Scientist: A tyrosine on an exposed strand marks this site on the human signal recognition particle 9 kDa protein, the target for a 94-residue minibinder.

The target sequence is: PQYQTWEEFSRAAEKLYLADPMKARVVLKYRHSDGNLCVKVTDDLVCLVYKTDQAQDVKKIEKFHSQLMRLMVAKEARNVTMETE

The starting binder is: PPHPPRRRIIIRLVVRLTEDERGGLVVEIEVRLVPVLDSRPERARHRHGSTVVRYPEKLARLIIRFMATKGASSAELRRRVERLIREMERELRQ

The predicted pose of the binder on its target:
Amino acid sequence: PQYQTWEEFSRAAEKLYLADPMKARVVLKYRHSDGNLCVKVTDDLVCLVYKTDQAQDVKKIEKFHSQLMRLMVAKEARNVTMETE
Amino acid sequence: PPHPPRRRIIIRLVVRLTEDERGGLVVEIEVRLVPVLDSRPERARHRHGSTVVRYPEKLARLIIRFMATKGASSAELRRRVERLIREMERELRQ
Repeated sequence: PQYQTWEEFSRAAEKLYLADPMKARVVLKYRHSDGNLCVKVTDDLVCLVYKTDQAQDVKKIEKFHSQLMRLMVAKEARNVTMETE
Repeated sequence: PPHPPRRRIIIRLVVRLTEDERGGLVVEIEVRLVPVLDSRPERARHRHGSTVVRYPEKLARLIIRFMATKGASSAELRRRVERLIREMERELRQ
């Protein structure tokens, strides 16, 4: 689904990622000809989309994307480590 | 003393640069987690995760800020994106 509000999109997108981080893909697509930015989070079954051409969305989208990247780093850091004693 | 191989999770970044029907640049940045079989020695750790994440954040900031600016050209956006990709490639070789 495509969301009309950022708040609904960001909540749904975070829920989708946390439900199965290994299946989620986080996508930003920018079209320079019309200044349109598409934010998408999908697990290839559900595709959550927010589109905007508004500069006022810059800070919230940047913050959200960075939050998801940091969750990915945390998940990577929690890889199983073999114990050596 | 044998240890079983471990599965590791890495961050995969894909950047696609295309042109739309009006000749305008389209930049797509995709990030996901990918499982891989870790065959390195048991004391070794993958060192590229945080570096890989910094570049998706830099690319995202670039394109989001291009949405907010005026006067910038597709050629300039392409040059800045390509420069970031080259920087990333240099760091990953180290």

Colleague: Every structure and binding outcome here is computed, and none is measured. Each design is compared with the best so far, the parent sequence.

Scientist: What does His3→Ser + Arg32→Glu + Val34→Trp do to the binder?

Colleague: It probably weakens the modelled interaction. Glu32 removes a like-charge pairing with target Arg25, but Trp34 only grazes the target and Ser3 makes no lasting contact. The binder shifts, losing Asp20's salt bridge to target Arg31.

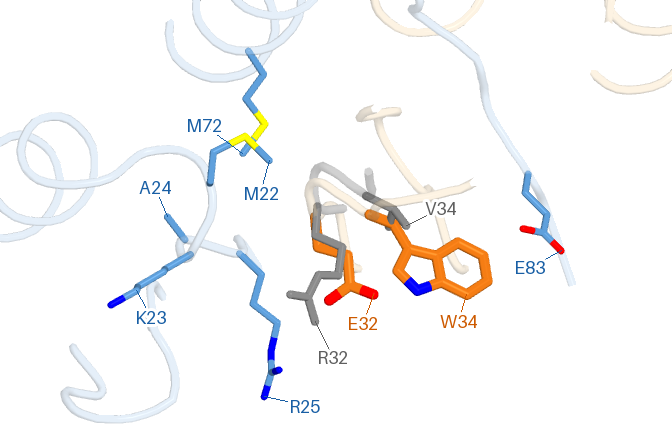
Arg32→Glu and Val34→Trp near target Arg25 and Glu83, with old side chains gray, new ones orange and target residues blue. The close-ups each come from a single predicted structure, whose polar contacts are dashed; the text follows the consensus of the predictions, so the two can differ.

Scientist: And Ala60→Leu + Phe66→Met + Met67→Leu, in the first helix?

Colleague: That probably scores below the parent sequence. Leu60 still meets target His65, but the binder moves, position 66 loses its aromatic packing on target Tyr30, and position 67 leaves target Leu37.

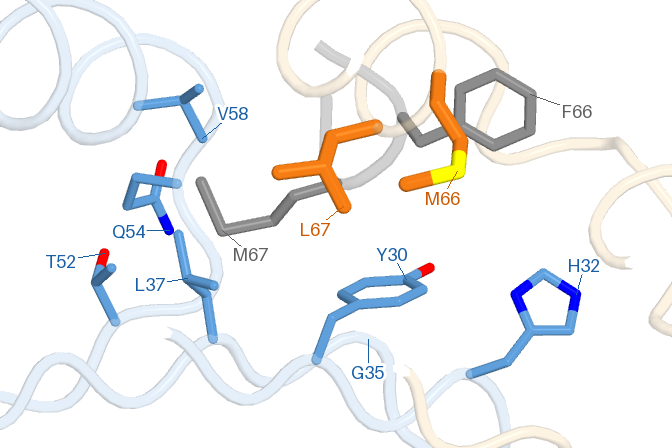
Met67→Leu and Phe66→Met around target Tyr30 and Leu37.

Scientist: What about Glu42→Asp + Val53→Ala + Met67→Leu?

Colleague: Predicted binding is about unchanged. Ala53 gives up packing on target Val73 and Asp42 approaches the like-charged target Glu83, while new salt bridges from binder Arg6 and Arg7 may compensate.

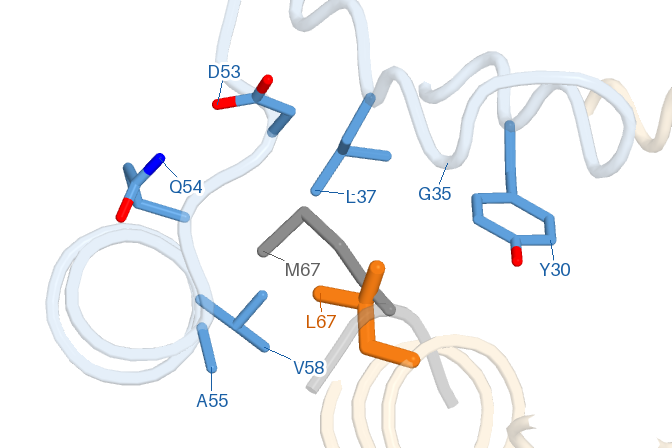
Met67→Leu beside target Tyr30 and Val58.

Scientist: How does Arg6→Phe + Arg32→Gly + Ile63→Asn fare?

Colleague: The modelled interaction gets weaker. Phe6 trades target Val80 for Asn79 and Glu83, Gly32 loses target Arg25, and polar Asn63 leaves target Tyr30. Glycine may also loosen the strand, but the effects cannot be separated.

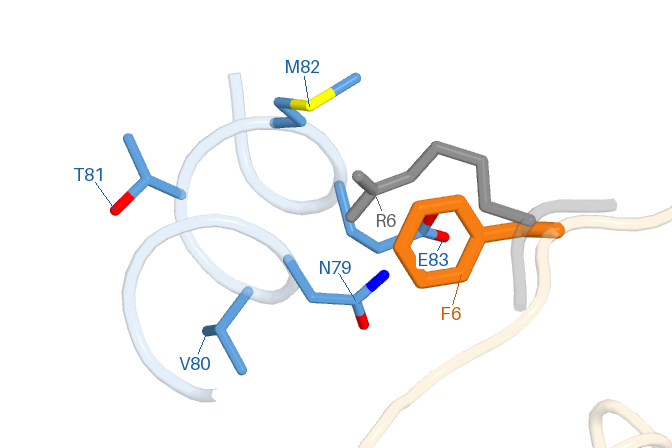
Arg6→Phe near target Asn79, Val80 and Glu83.

Scientist: And Met67→Leu alone?

Colleague: It scores about level with the parent sequence. Leucine keeps methionine's packing on target Tyr30, Leu37 and Asp53, suggesting that either hydrophobic side chain fits.

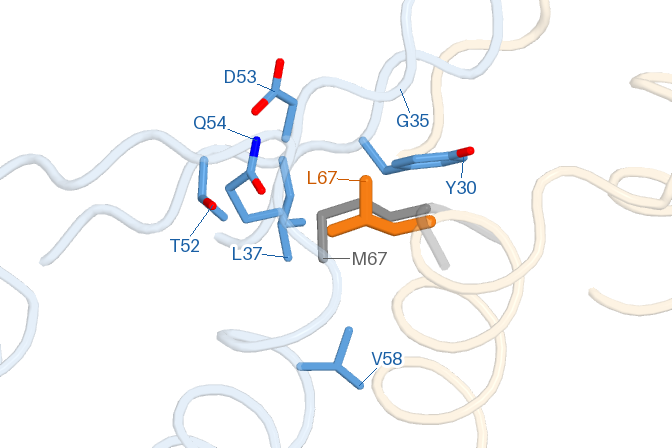
Met67→Leu among target Tyr30, Leu37 and Asp53.

Scientist: What happens with Glu28→Val, on the second strand?

Colleague: Predicted binding probably weakens. Valine still touches target Lys29 but loses target Val27, and the binder shifts. A longer, acidic side chain may better suit that lysine's neighbourhood.

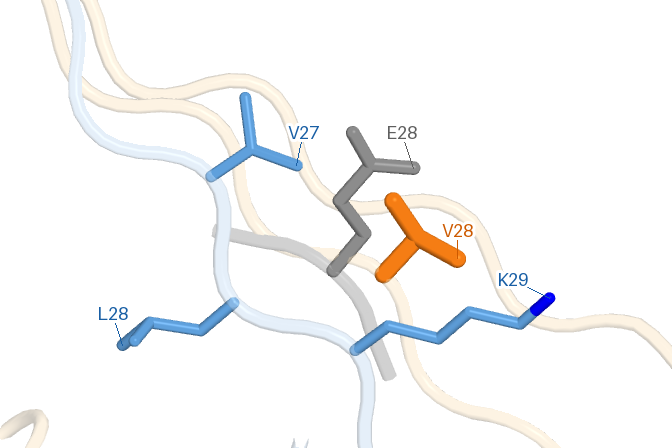
Glu28→Val opposite target Val27 and Lys29.

Scientist: And Arg8→Val, on the first strand?

Colleague: It scores much the same. The binder repositions, but neither side chain holds a steady contact with the target.

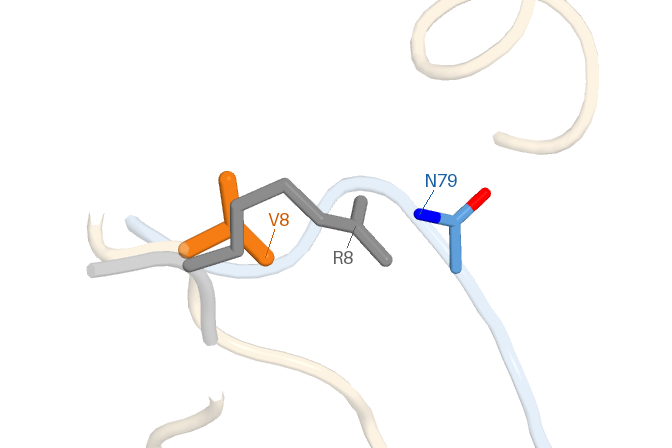
Arg8→Val near target Asn79.

Scientist: What of Ile9→Leu + Ile11→Tyr + Arg65→His?

Colleague: That is predicted to weaken binding. Leu9 loses target Lys75, and Tyr11 leaves target Met72, Val73 and Glu76 to hydrogen-bond with the backbone of target Met69. Position 65 stays unengaged. Tyrosine may be too bulky against this helix, though no design isolates it.

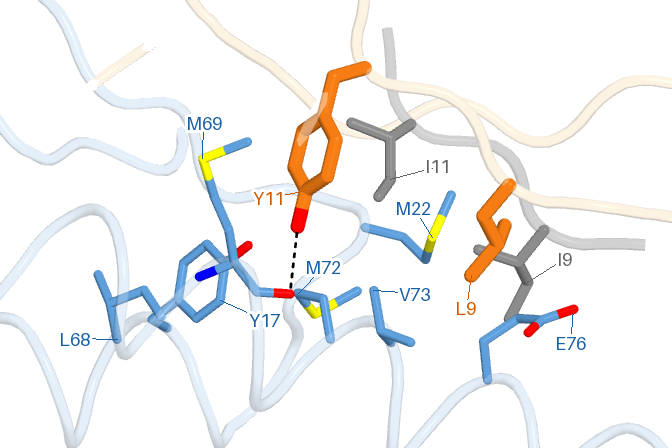
Ile9→Leu and Ile11→Tyr by target Met22, Met69 and Met72.

Scientist: How about Ser73→Gln, in the loop between the helices?

Colleague: It probably scores below the parent sequence. Both residues merely brush target His32, so the local contacts don't explain it.

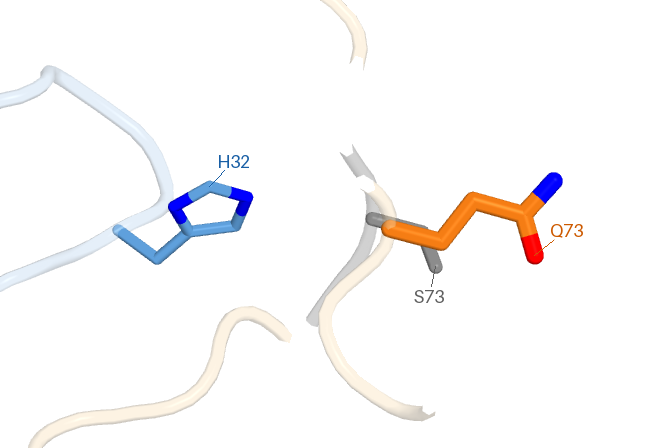
Ser73→Gln beside target His32.

Scientist: And Pro35→Ile + Gly49→Asn + Val53→Ala?

Colleague: The modelled interaction gets stronger, and this becomes the parent sequence. Ile35 keeps the contact with target Met22, while Ala53 eases off target Val73. Where glycine hardly reached, Asn49 hydrogen-bonds to target Glu76, which also gains a salt bridge from binder Arg45. Removing a strand proline and a helix glycine may steady the fold, but no substitution can take sole credit.

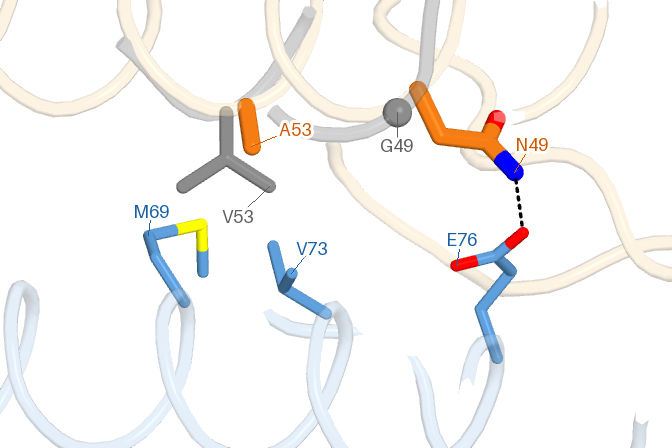
Val53→Ala and Gly49→Asn facing target Met69, Val73 and Glu76.

Scientist: What does Ile64→Leu do, in the first helix?

Colleague: It scores slightly above the parent sequence and is carried forward. Leucine retains target Val58 and Glu62 and also reaches target Ile61, perhaps because it branches farther from the backbone.

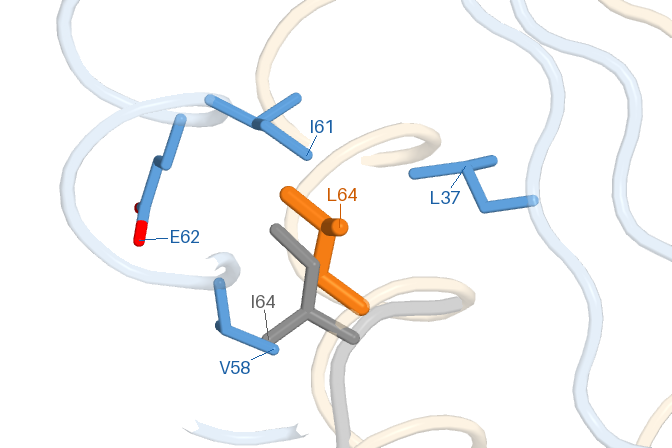
Ile64→Leu against target Val58, Ile61 and Glu62.

Scientist: What about Pro56→Ala + Met67→Leu + Ala72→Gly?

Colleague: Together they are predicted to strengthen binding, and all are kept. Ala56 packs less on target Met69, Leu67 trades target Thr52 and Gln54 for Val58, and Gly72 preserves a backbone hydrogen bond to target His32. Binder His46 replaces Asn49 in hydrogen-bonding to target Glu76, and binder Lys70 bonds to the backbone of target Asp53. Since Met67→Leu alone was neutral earlier, relieving the helix of proline is one plausible contributor.

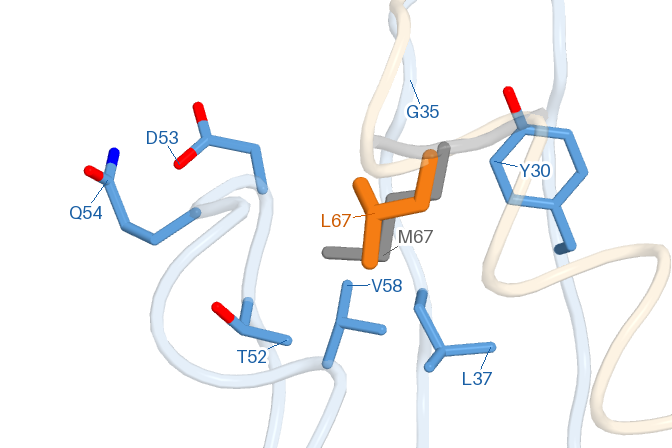
Met67→Leu with target Tyr30, Leu37, Asp53 and Val58.

Scientist: And Val31→Thr + Ile35→Thr + Ala68→Glu?

Colleague: The modelled interaction holds about steady. Thr31, shaped like valine, keeps the backbone bond to target Val26 and packing on target Met69 and Met72. Thr35 switches from target Met22 to Met82, and Glu68 rests on target Val58.

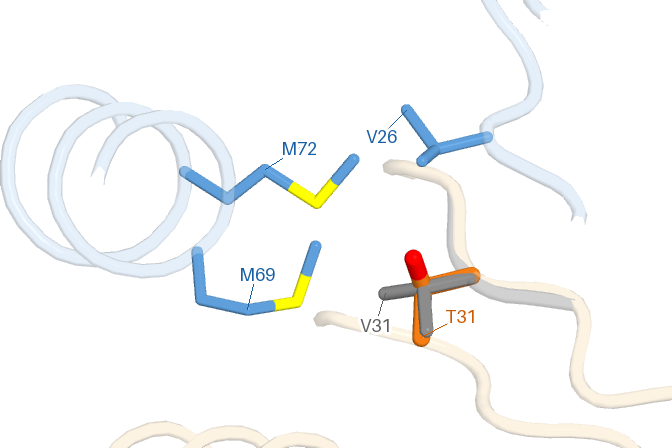
Val31→Thr by target Val26, Met69 and Met72.

Scientist: What about reversing a charge with Glu30→Lys?

Colleague: It scores about the same. The salt bridge to target Arg25 goes while packing on target Val27 remains, so that bridge appears dispensable.

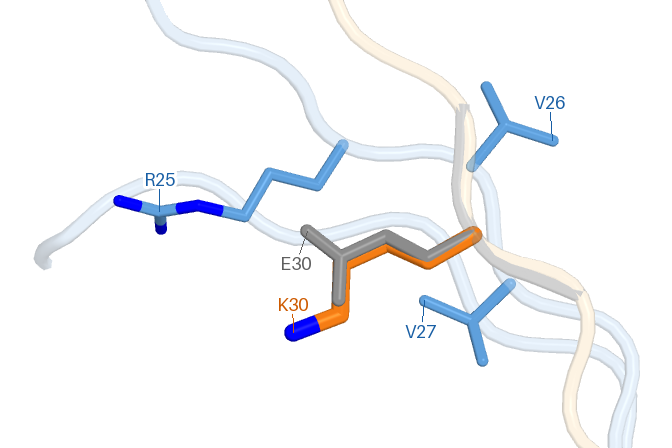
Glu30→Lys opposite target Arg25 and Val27.

Scientist: How does Arg8→Tyr + Val26→Ser + Ala68→Ile compare?

Colleague: Expected binding hardly changes. Tyr8 loses the parent sequence's salt bridge to target Glu83, and Ser26 only skims target Lys29 and Arg31, where valine packed. Ile68 settling on target Val58 may offset this.

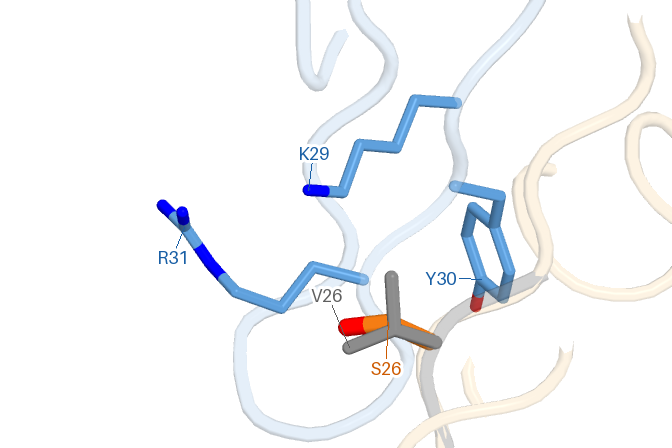
Val26→Ser across from target Lys29, Tyr30 and Arg31.

Scientist: And Glu30→Trp + Leu33→Ile + Ala53→Asp?

Colleague: That scores far below the parent sequence, with no reliable placement of the binder from which to read contacts. Isoleucine might disturb Leu33's fit among target Pro21, Met22, Met72 and Lys75. Asp53 might bury a charge by target Met69 and Val73, or Trp30 might crowd target Arg25 and Val27.

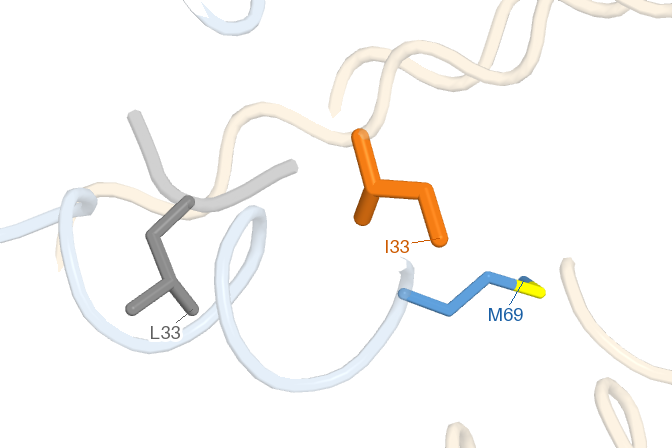
Leu33→Ile near target Met69, with the old binder laid onto the new pose.

Scientist: What does Ser74→Asp do, in the second helix?

Colleague: Predicted binding stays similar. Aspartate hydrogen-bonds to target His32, which serine only grazed, but binder Asp20 loses its salt bridge to target Arg31, possibly cancelling the gain.

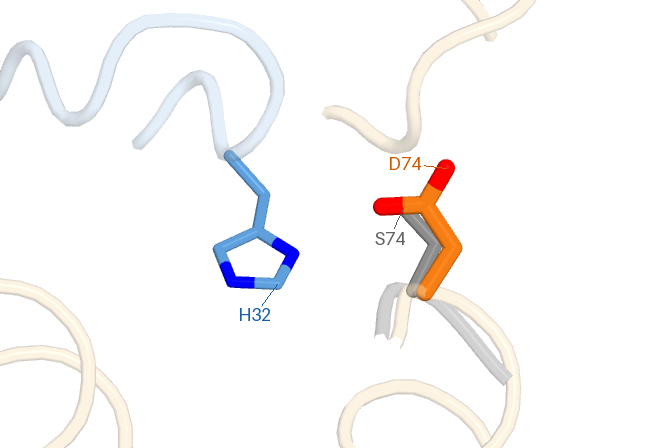
Ser74→Asp beside target His32.

Scientist: And Ile9→Thr + Ile29→Tyr + His46→Tyr?

Colleague: It scores roughly level. Thr9 keeps target Met22 but loses Glu76 and Asn79. Tyr29 preserves the strand pairing and adds a hydrogen bond to target His65, while Tyr46 exchanges the bond to target Glu76 for packing on target Val73 and Ala77.

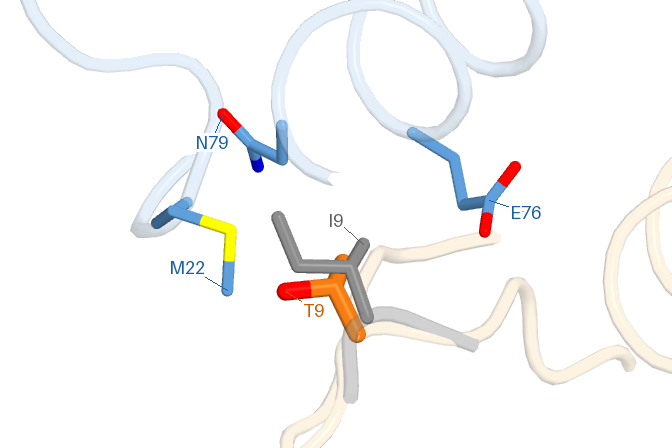
Ile9→Thr near target Met22, Glu76 and Asn79.

Scientist: Which design ranks highest overall?

Colleague: The one carrying Pro35→Ile + Gly49→Asn + Val53→Ala + Pro56→Ala + Ile64→Leu + Met67→Leu + Ala72→Gly. It scores far above the start, with a confidently predicted interface.

Its sequence is: PPHPPRRRIIIRLVVRLTEDERGGLVVEIEVRLVIVLDSRPERARHRHNSTVARYAEKLARLILRFLATKGGSSAELRRRVERLIREMERELRQ

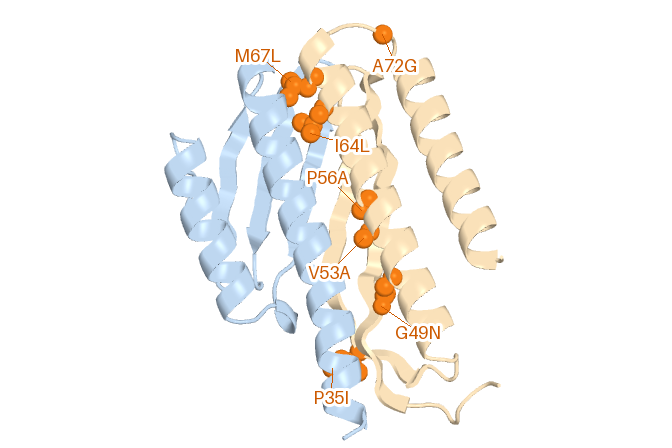
The final complex, with the target pale blue, the binder pale orange and side chains that differ from the start as orange spheres.

Scientist: So what does this target want from a binder?

Colleague: The predictions favor a strand whose positions 25, 27, 29 and 31 pair backbone to backbone with target His32, Tyr30, Leu28 and Val26. Hydrophobic side chains flank it: binder Ile63, Phe66, Leu67 and Leu77 surround target Tyr30, Leu64 reaches target Ile61, and Ile9, Ile11 and Leu33 cover the patch around target Met22 and Met72. They also favor a first helix without Gly49 or Pro56 that offers polar or basic partners to target Glu76.

Binder positions 8 and 68 look tolerant, and position 30 accepts either charge, while Glu28 and Ser73 are probably best kept. The predictions disfavor combinations that strip packing from target Tyr30, put tyrosine at binder position 11, or bring Trp30, Ile33 and Asp53 together in the binder.